Client: The target is an SCP2 domain-containing protein from Actinomycetes.

Target sequence: MTERFEAGSEQWMSALREVVEETLKGVDVTGVQVAFYEEYLNPPAHLLAHGETTLTWHVEIGEKAVAIGPGRVADPTFWIEADYEGVLRLVRALSTDPALPEIVRDLETKGRLRSFGDRSKLPPRIAAALVTMHDEIAKRTK

Starting nanobody: DVQLVESGGGLVQPGGSLRLSCAASESTGYAAFAAWYRQGPGEQRELVAVIIPYIGPNYADSVKGRFTISRDNAKNMVYLLMSNLRPEDTAVYYCNRNNKGPWGQGTQVTVSS

Predicted starting complex, target first:
């Protein structure tokens, strides 16, 4: 039974780090240079670090190292901006949920989710790993 | 327990096109994630295309610009439209929804003059 955490809490961020590291152990990262961030707007105040106005985290994937941390990353492959409350339904949804395409469409139509960058640059094995990461963190999200 | 049935393969000339289909037989499960793999003679299975909500489709460099993955949620179908086929695209093609078994029988694509 997997414990669940509030999205963006320190415990949730620790779970995210574990998920990213564990998922990538089984992935061939030869020649990979991918970086992305997600920025959540209007989060509850208790989730904000001192002086911050958004809840932002990034992942960098390269041949030698993987980095996960707070804040944006420079020159990202892609990034996502989303309203915190609006995006929770997406964060909680498994990739097997038949409602997922409609959740994404609804958020985008309402301007609560915007995607940027060029995801076509992702190798398919990295794109598939991101789905695994999504599902594993969804299982750990309140 | 989703059973996947691939179809649409065949013999085609270089430069030709085929559309592969993947159906979930007698299953209630539909994954927003879907992928096509291929395995050529003496080769390891290769991930050639994935489709993921809000990220969009991703393709191996070898097929980028020639293959298009798509899905029809109402029919619970996933497709791979292959254009401008080359002999090196010859392989058995498999679809998968969760990057785990079981794998279907696959569908053979042969590109030969």
């Amino acid at each position: 039974m997997t414990e669940r955490f509030e999205a963006g809490s320190e415990q949730w961020m620790s779970a995210l780090r574990e998920v990213v590291e564990e998922t990538l152990k089984g992935v061939d990262v030869t020649g990979v240079q991918v970086a992305f961030y997600e920025e959540y707007l209007n989060p509850p105040a208790h989730l904000l670090a001192h002086g911050e106005t958004t809840l932002t985290w990034h992942v960098e994937i390269g041949e030698k190292a993987v980095a996960i941390g707070p804040g944006r990353v420079a020159d990202p492959t892609f990034w996502i901006e989303a309203d915190y409350e609006g995006v929770l339904r997406l964060v909680r949804a498994l990739s097997t949920d038949p409602a997922l395409p409609e959740i994404v469409r609804d958020l985008e139509t309402k301007g609560r989710l915007r995607s940027f960058g060029d995801r076509s640059k992702l190798p398919p094995r990295i794109a598939a790993a991101l789905v695994t990461m999504h599902d594993e963190i969804a299982k750990r999200t309140k | 327990d989703v059973q996947l049935v691939e179809s649409g393969g065949g013999l085609v000339q270089p430069g030709g096109s085929l559309r592969l289909s993947c159906a979930a037989s007698e299953s209630t499960g539909y994954a927003a994630f879907a992928a096509w793999y291929r395995q050529g003679p003496g080769e390891q299975r290769e991930l050639v295309a994935v489709i993921i909500p809000y990220i969009g489709p991703n393709y191996a460099d070898s097929v980028k610009g020639r293959f298009t993955i798509s899905r029809d949620n109402a029919k619970n179908m996933v497709y791979l439209l292959m254009s401008n086929l080359r002999p090196e695209d010859t392989a058995v093609y498999y679809c998968n929804r969760n990057n785990k078994g079981p794998w279907g029988q696959g569908t053979q694509v042969t590109v030969s003059s």

Consultant: All the structures and binding outcomes here are computed predictions, not measurements.

Client: Numbering each chain sequentially, the first trial puts Ala31Ser, Tyr54Leu and Ile55Leu into the binder. What happens?

Consultant: The variant is predicted to bind better and becomes the baseline. In CDR2, Tyr54 rests on target Val104, whereas Leu54 reaches a hydrophobic cluster of Val87, Leu90, Leu107 and Leu113. Position 55 keeps its backbone hydrogen bond to target Arg119. The binder also shifts, so CDR1 bonds to the target backbone through Gly29 and Tyr30 instead of Ala32. No single mutation can take the credit.

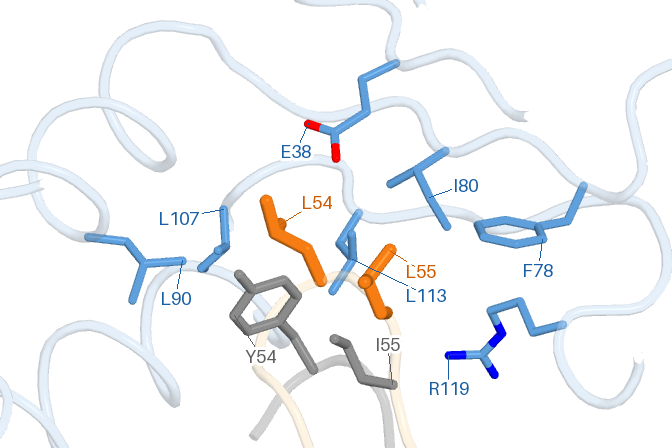
Tyr54Leu and Ile55Leu near target Phe78, Leu90 and Arg119, with old side chains gray, new ones orange and target residues blue. Dashes in these pictures mark polar contacts in a single prediction; the text counts only contacts that most of the models share.

Client: What about Arg97Phe in CDR3?

Consultant: It scores far below the baseline. Arg97 only grazes target Val131, yet with phenylalanine there the binder cannot be placed reliably. So slight a contact does not explain the loss.

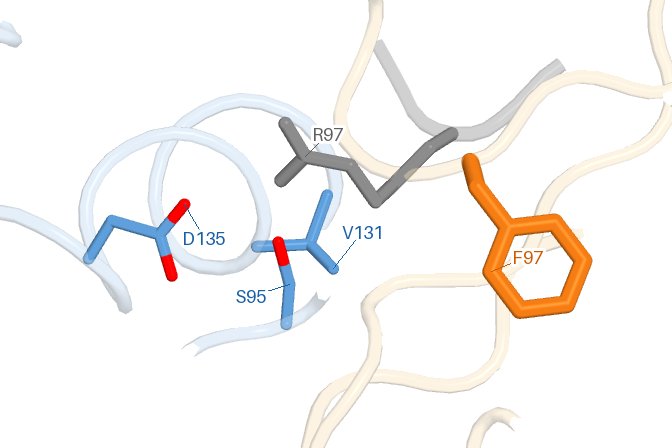
Arg97Phe laid onto the earlier pose, near target Ser95, Val131 and Asp135.

Client: How do Ser27Leu, Ile52Tyr and Gly56Ser fare together?

Consultant: They are predicted to destabilize the complex severely, and no dependable arrangement emerges. Ile52 lies against target Ala127 and Val131, while the other two positions are peripheral. Tyrosine may be too bulky beside that helix, though this trial doesn't isolate it.

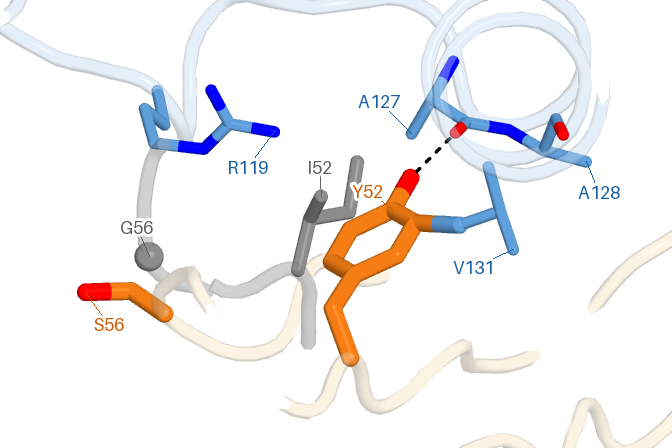
Ile52Tyr and Gly56Ser with target Arg119, Ala127 and Val131.

Client: And Gly29Glu, Ser31Ala, Gly56Thr and Arg97Lys?

Consultant: That combination is predicted to bind worse. Gly29 makes backbone hydrogen bonds with target Ser95 and Asp97, whereas Glu29 merely leans on Thr96. The binder moves, and its Tyr30 loses a backbone bond to target Ser95 too, although Thr56 gains one to target Arg119. Glycine's flexibility may help CDR1 follow the target loop in this baseline.

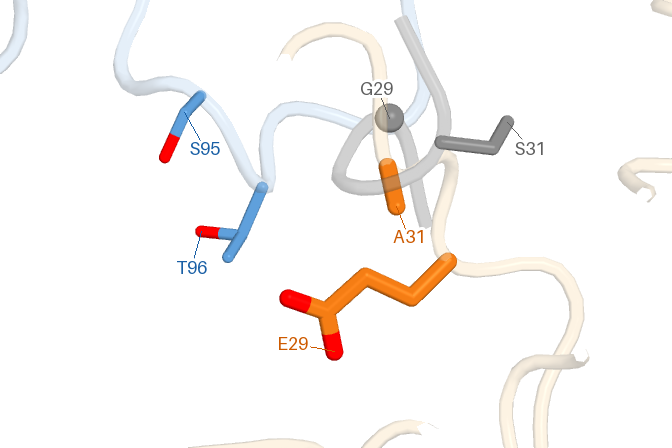
Gly29Glu and Ser31Ala near target Ser95 and Thr96, with the old binder laid onto the new pose.

Client: What comes of Ser27Phe, Ser31Trp, Leu54Ser and Pro57Trp?

Consultant: The result scores far below the baseline, with no trustworthy structure to inspect. Small, polar serine is probably a poor replacement for leucine in the cluster around target Leu90. Three large aromatics at lightly contacting positions could also crowd the interface.

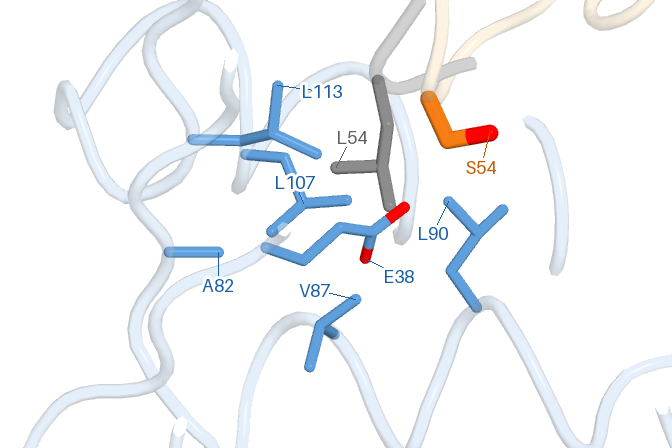
Leu54Ser among target Val87, Leu90, Leu107 and Leu113.

Client: Suppose the binder takes Pro53Tyr, Gly56Trp, Asn58Met and Arg97Asn.

Consultant: It is predicted to bind much worse, and its placement becomes uncertain. In the baseline, Pro53 touches target Leu90 and Val104, and Asn58 hydrogen-bonds to the target backbone at Arg119 and Leu122. Methionine cannot reproduce those bonds, and the new rings may not fit, but any of the mutations could be responsible.

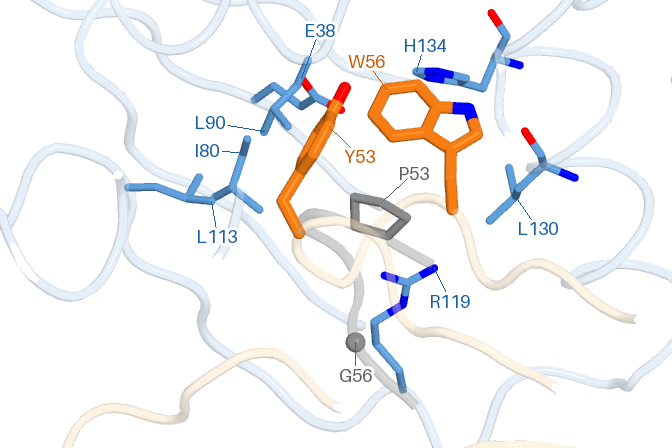
Pro53Tyr and Gly56Trp with target Leu90, Arg119, Leu130 and His134.

Client: What does Pro53Val do alone?

Consultant: It is predicted to stabilize the complex and is carried forward. Valine keeps the contact with target Val104 and gives up Leu90. The binder resettles: Gly29 and Tyr30 lose their backbone bonds to the target, and Tyr30 now lies along target Asp97, Pro98 and Pro101. Removing proline's backbone constraint may allow this new seating.

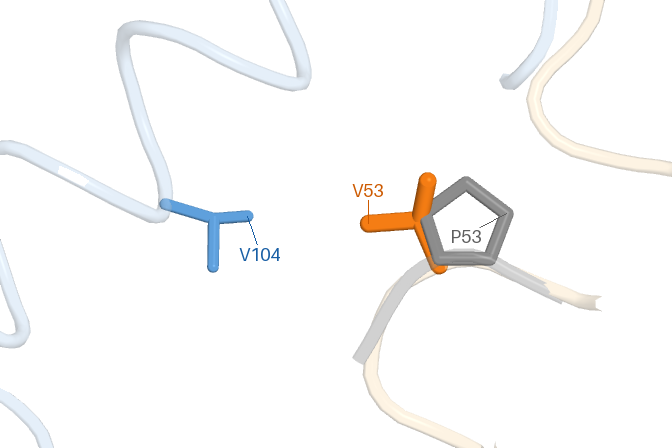
Pro53Val beside target Val104, with the old binder laid onto the new pose.

Client: From there, how about Tyr30Trp, Ala32Ser, Ile52Asp and Pro57Lys?

Consultant: This set scores above the baseline and replaces it. Trp30 covers target Thr96, Asp97, Pro98 and Pro101, much as tyrosine does, and broad rings generally pair well with prolines. Ser32 keeps alanine's backbone bond with target Ser95 and adds one from its hydroxyl. Asp52 retains target Val131 but loses Ala127, and Lys57 stays peripheral. The CDR1 changes are plausible contributors, though neither is tested alone.

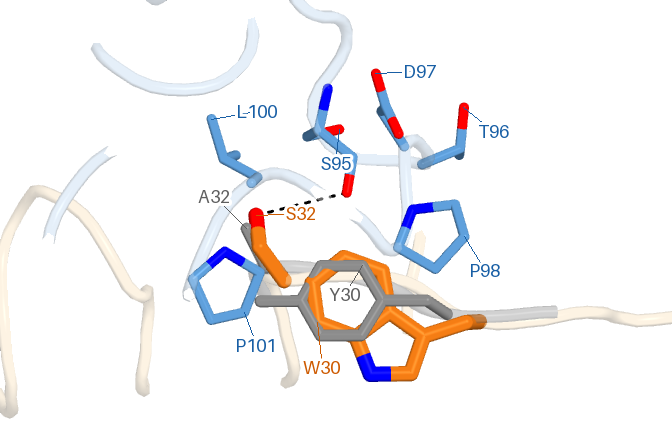
Tyr30Trp and Ala32Ser with target Ser95, Thr96, Pro98 and Pro101.

Client: What is the effect of Gly29Phe, Trp30Phe, Val53Pro and Leu54Arg?

Consultant: The variant scores about level with the baseline, which stays in place. Phe30 lacks tryptophan's steady contacts, and Ser32 loses its backbone-to-backbone bond with target Ser95. Meanwhile Arg54 adds a hydrogen bond to target His134, and binder Thr28 and Ser31 meet target Pro98. Gains and losses may cancel.

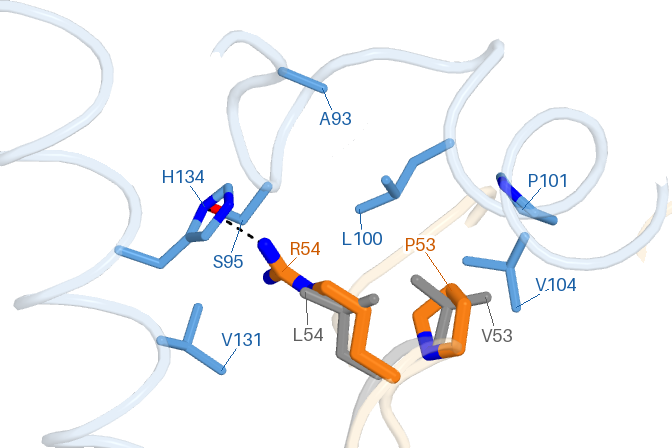
Leu54Arg and Val53Pro near target Leu100, Pro101 and His134.

Client: And Trp30Ser, Ser31Tyr, Val50Lys and Asp52Tyr?

Consultant: Predicted binding is far worse, with no convincing docking. Serine removes the ring that covers target Pro98 and Pro101, while lysine puts a charge where Val50 meets nonpolar target Pro124. Either could hurt, as could the added tyrosines.

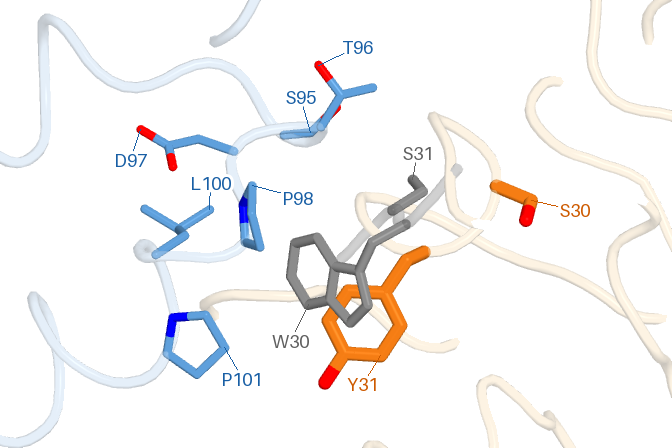
Trp30Ser and Ser31Tyr laid onto the earlier pose, near target Ser95, Pro98 and Pro101.

Client: How does Val50Met do by itself?

Consultant: It is predicted to destabilize the complex greatly. Valine sits on target Pro124, whereas methionine contacts Ala127 and Ala128, further along the helix. Both are hydrophobic, so the site appears to need valine's short, branched shape.

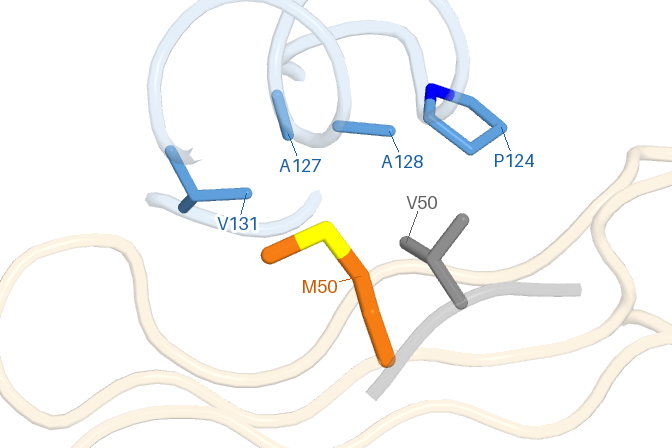
Val50Met with target Pro124, Ala127 and Ala128.

Client: What about Trp30Leu, Ser31Asn and Asn99Met?

Consultant: Together they score far below the baseline. Leu30 only brushes target Ser95, giving up tryptophan's broad contact. Asn31 gains a hydrogen bond to that serine, and Met99 adds target Thr132 to Ala128, but the binder shifts, separating its Phe33, Val50 and Leu54 from target Ala128, Pro124 and Leu90, respectively. The new contacts apparently cannot repay the lost packing.

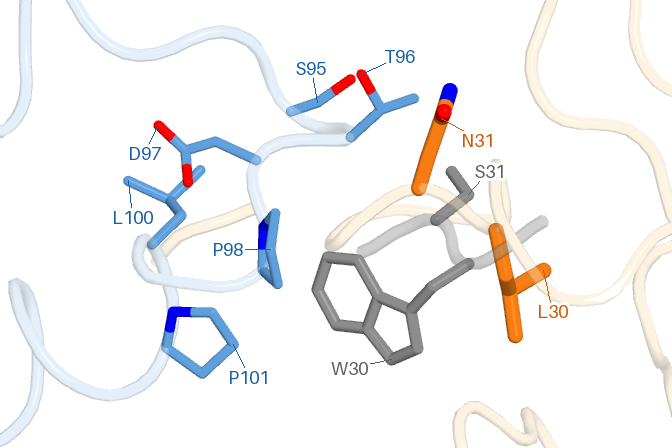
Trp30Leu and Ser31Asn near target Ser95, Thr96 and Pro98.

Client: Leu54Tyr restores the starting residue. How does that compare?

Consultant: It is predicted to bind much worse. Tyrosine keeps target Leu90 and the backbone bond to Arg119, but trades His134 for Leu113. The binder repositions, and Trp30 comes away from target Thr96, Asp97 and Pro98. Accommodating this ring in CDR2 seems to cost contacts in CDR1.

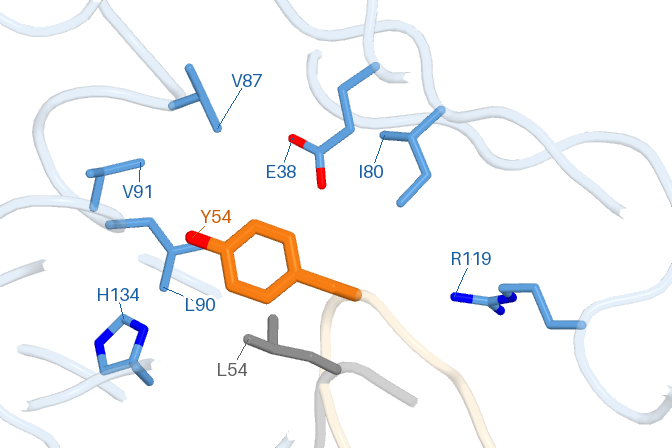
Leu54Tyr among target Leu90, Arg119 and His134.

Client: What follows from Ser31Leu, Ser32Gly, Asn58Tyr and Asn99Val?

Consultant: A large destabilization of the complex is predicted. Gly32 loses serine's hydrogen bonds to target Ser95. Tyr58 still bonds to target Arg119, but lacks asparagine's bonds to the backbone of Arg119 and Leu122. Leu31 makes no lasting contact, and Val99 stays on target Ala128, so the lost backbone recognition is a likely, though unproven, cause.

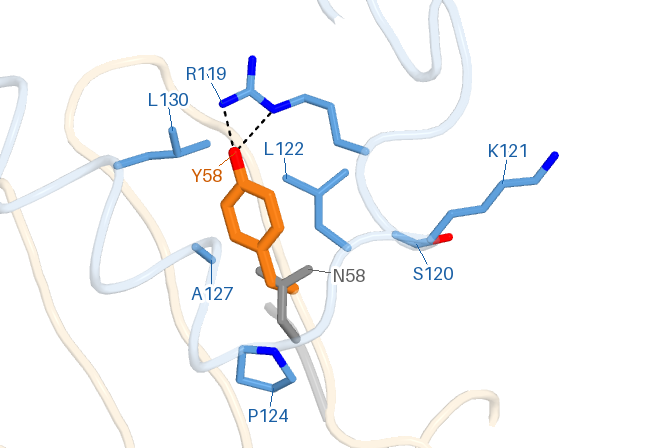
Asn58Tyr with target Arg119, Leu122, Pro124 and Ala127.

Client: How about Trp30Ala, Phe33Tyr and Leu55Met?

Consultant: That design scores below the baseline. Ala30 retains only target Pro98, and Tyr33 loses phenylalanine's hold on target Ala128 and Val131, perhaps because a hydroxyl suits that nonpolar patch poorly. As the binder shifts, position 55 leaves target Arg119, Ala127 and Leu130 for Leu100 and Pro101. The individual effects cannot be separated.

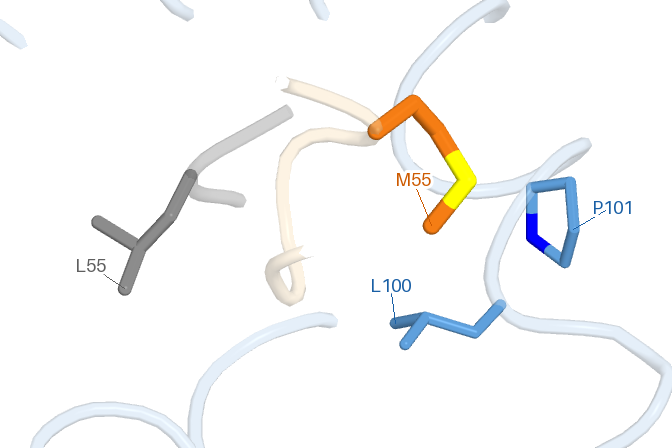
Leu55Met near target Leu100 and Pro101, with the old binder laid onto the new pose.

Client: And Phe33Met, Val50Glu, Leu55Glu and Tyr59Val?

Consultant: These are predicted to destabilize the complex badly, leaving no reliable binding geometry. Val50 and Leu55 normally cover target Pro124, Ala127 and Leu130. Burying glutamates there is probably costly even with target Arg119 nearby, and the Phe33 ring is gone as well.

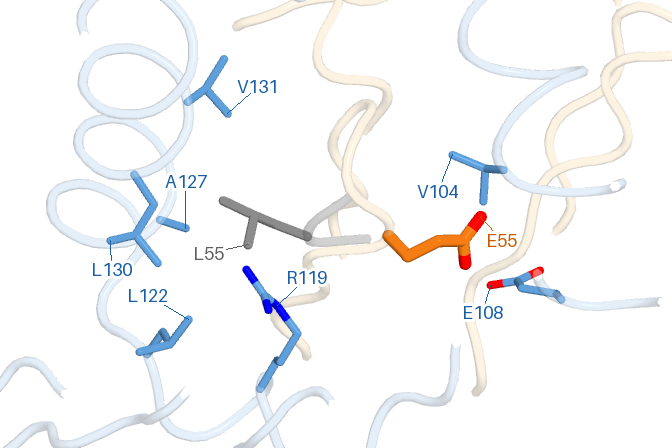
Leu55Glu with target Arg119, Ala127 and Leu130.

Client: What do Trp30Phe, Asp52Asn, Val53Pro and Asn58Val give?

Consultant: The variant is predicted to bind worse. Val58 still touches target Pro124 and Ala127, but its side chain cannot hydrogen-bond to the backbone. Phe30 loses target Thr96, Pro53 exchanges target Leu100 for Val104, and Asn52 stays on target Val131. The missing Asn58 bonds may matter, though they are not the only change.

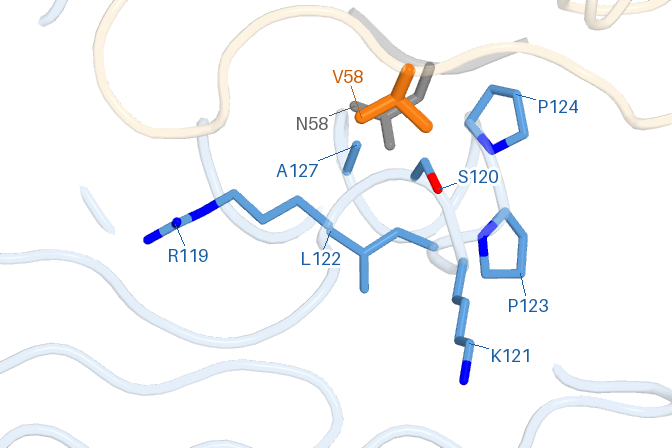
Asn58Val beside target Arg119, Leu122 and Pro124.

Client: Which design is best overall?

Consultant: The baseline set in the eighth trial, which is predicted to bind far better than the start and has a confidently modelled interface. It carries Tyr30Trp, Ala31Ser, Ala32Ser, Ile52Asp, Pro53Val, Tyr54Leu, Ile55Leu and Pro57Lys.

Final sequence: DVQLVESGGGLVQPGGSLRLSCAASESTGWSSFAAWYRQGPGEQRELVAVIDVLLGKNYADSVKGRFTISRDNAKNMVYLLMSNLRPEDTAVYYCNRNNKGPWGQGTQVTVSS

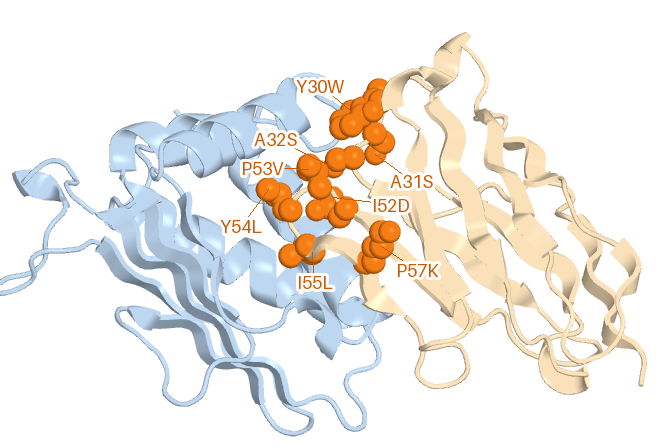
The final complex, with the target pale blue, the binder pale orange and side chains that differ from the start as orange spheres.

Client: So what does this target want from a binder?

Consultant: The predictions favor closely fitted nonpolar contacts, supported by hydrogen bonds to the target backbone. In CDR1, that means a broad aromatic, Trp30, over target Pro98 and Pro101, a small hydrogen-bonding Ser32 at target Ser95, and Phe33 on target Ala128 and Val131.

In CDR2, they favor compact Val50 on target Pro124, Val53 in place of proline by target Leu100 and Pro101, and leucines at 54 and 55 against target Leu90, His134 and Leu130, though arginine at 54 is tolerated in one combination. Asn58 supplies an amide for the target backbone at Arg119 and Leu122.

The clearest things to avoid, each tested alone, are methionine at 50, tyrosine at 54 and phenylalanine at 97. Less certainly, the combined mutations argue against charges at 50 and 55, tyrosine at 52, nonaromatic residues at 30, and giving up the hydrogen bonds of Asn58.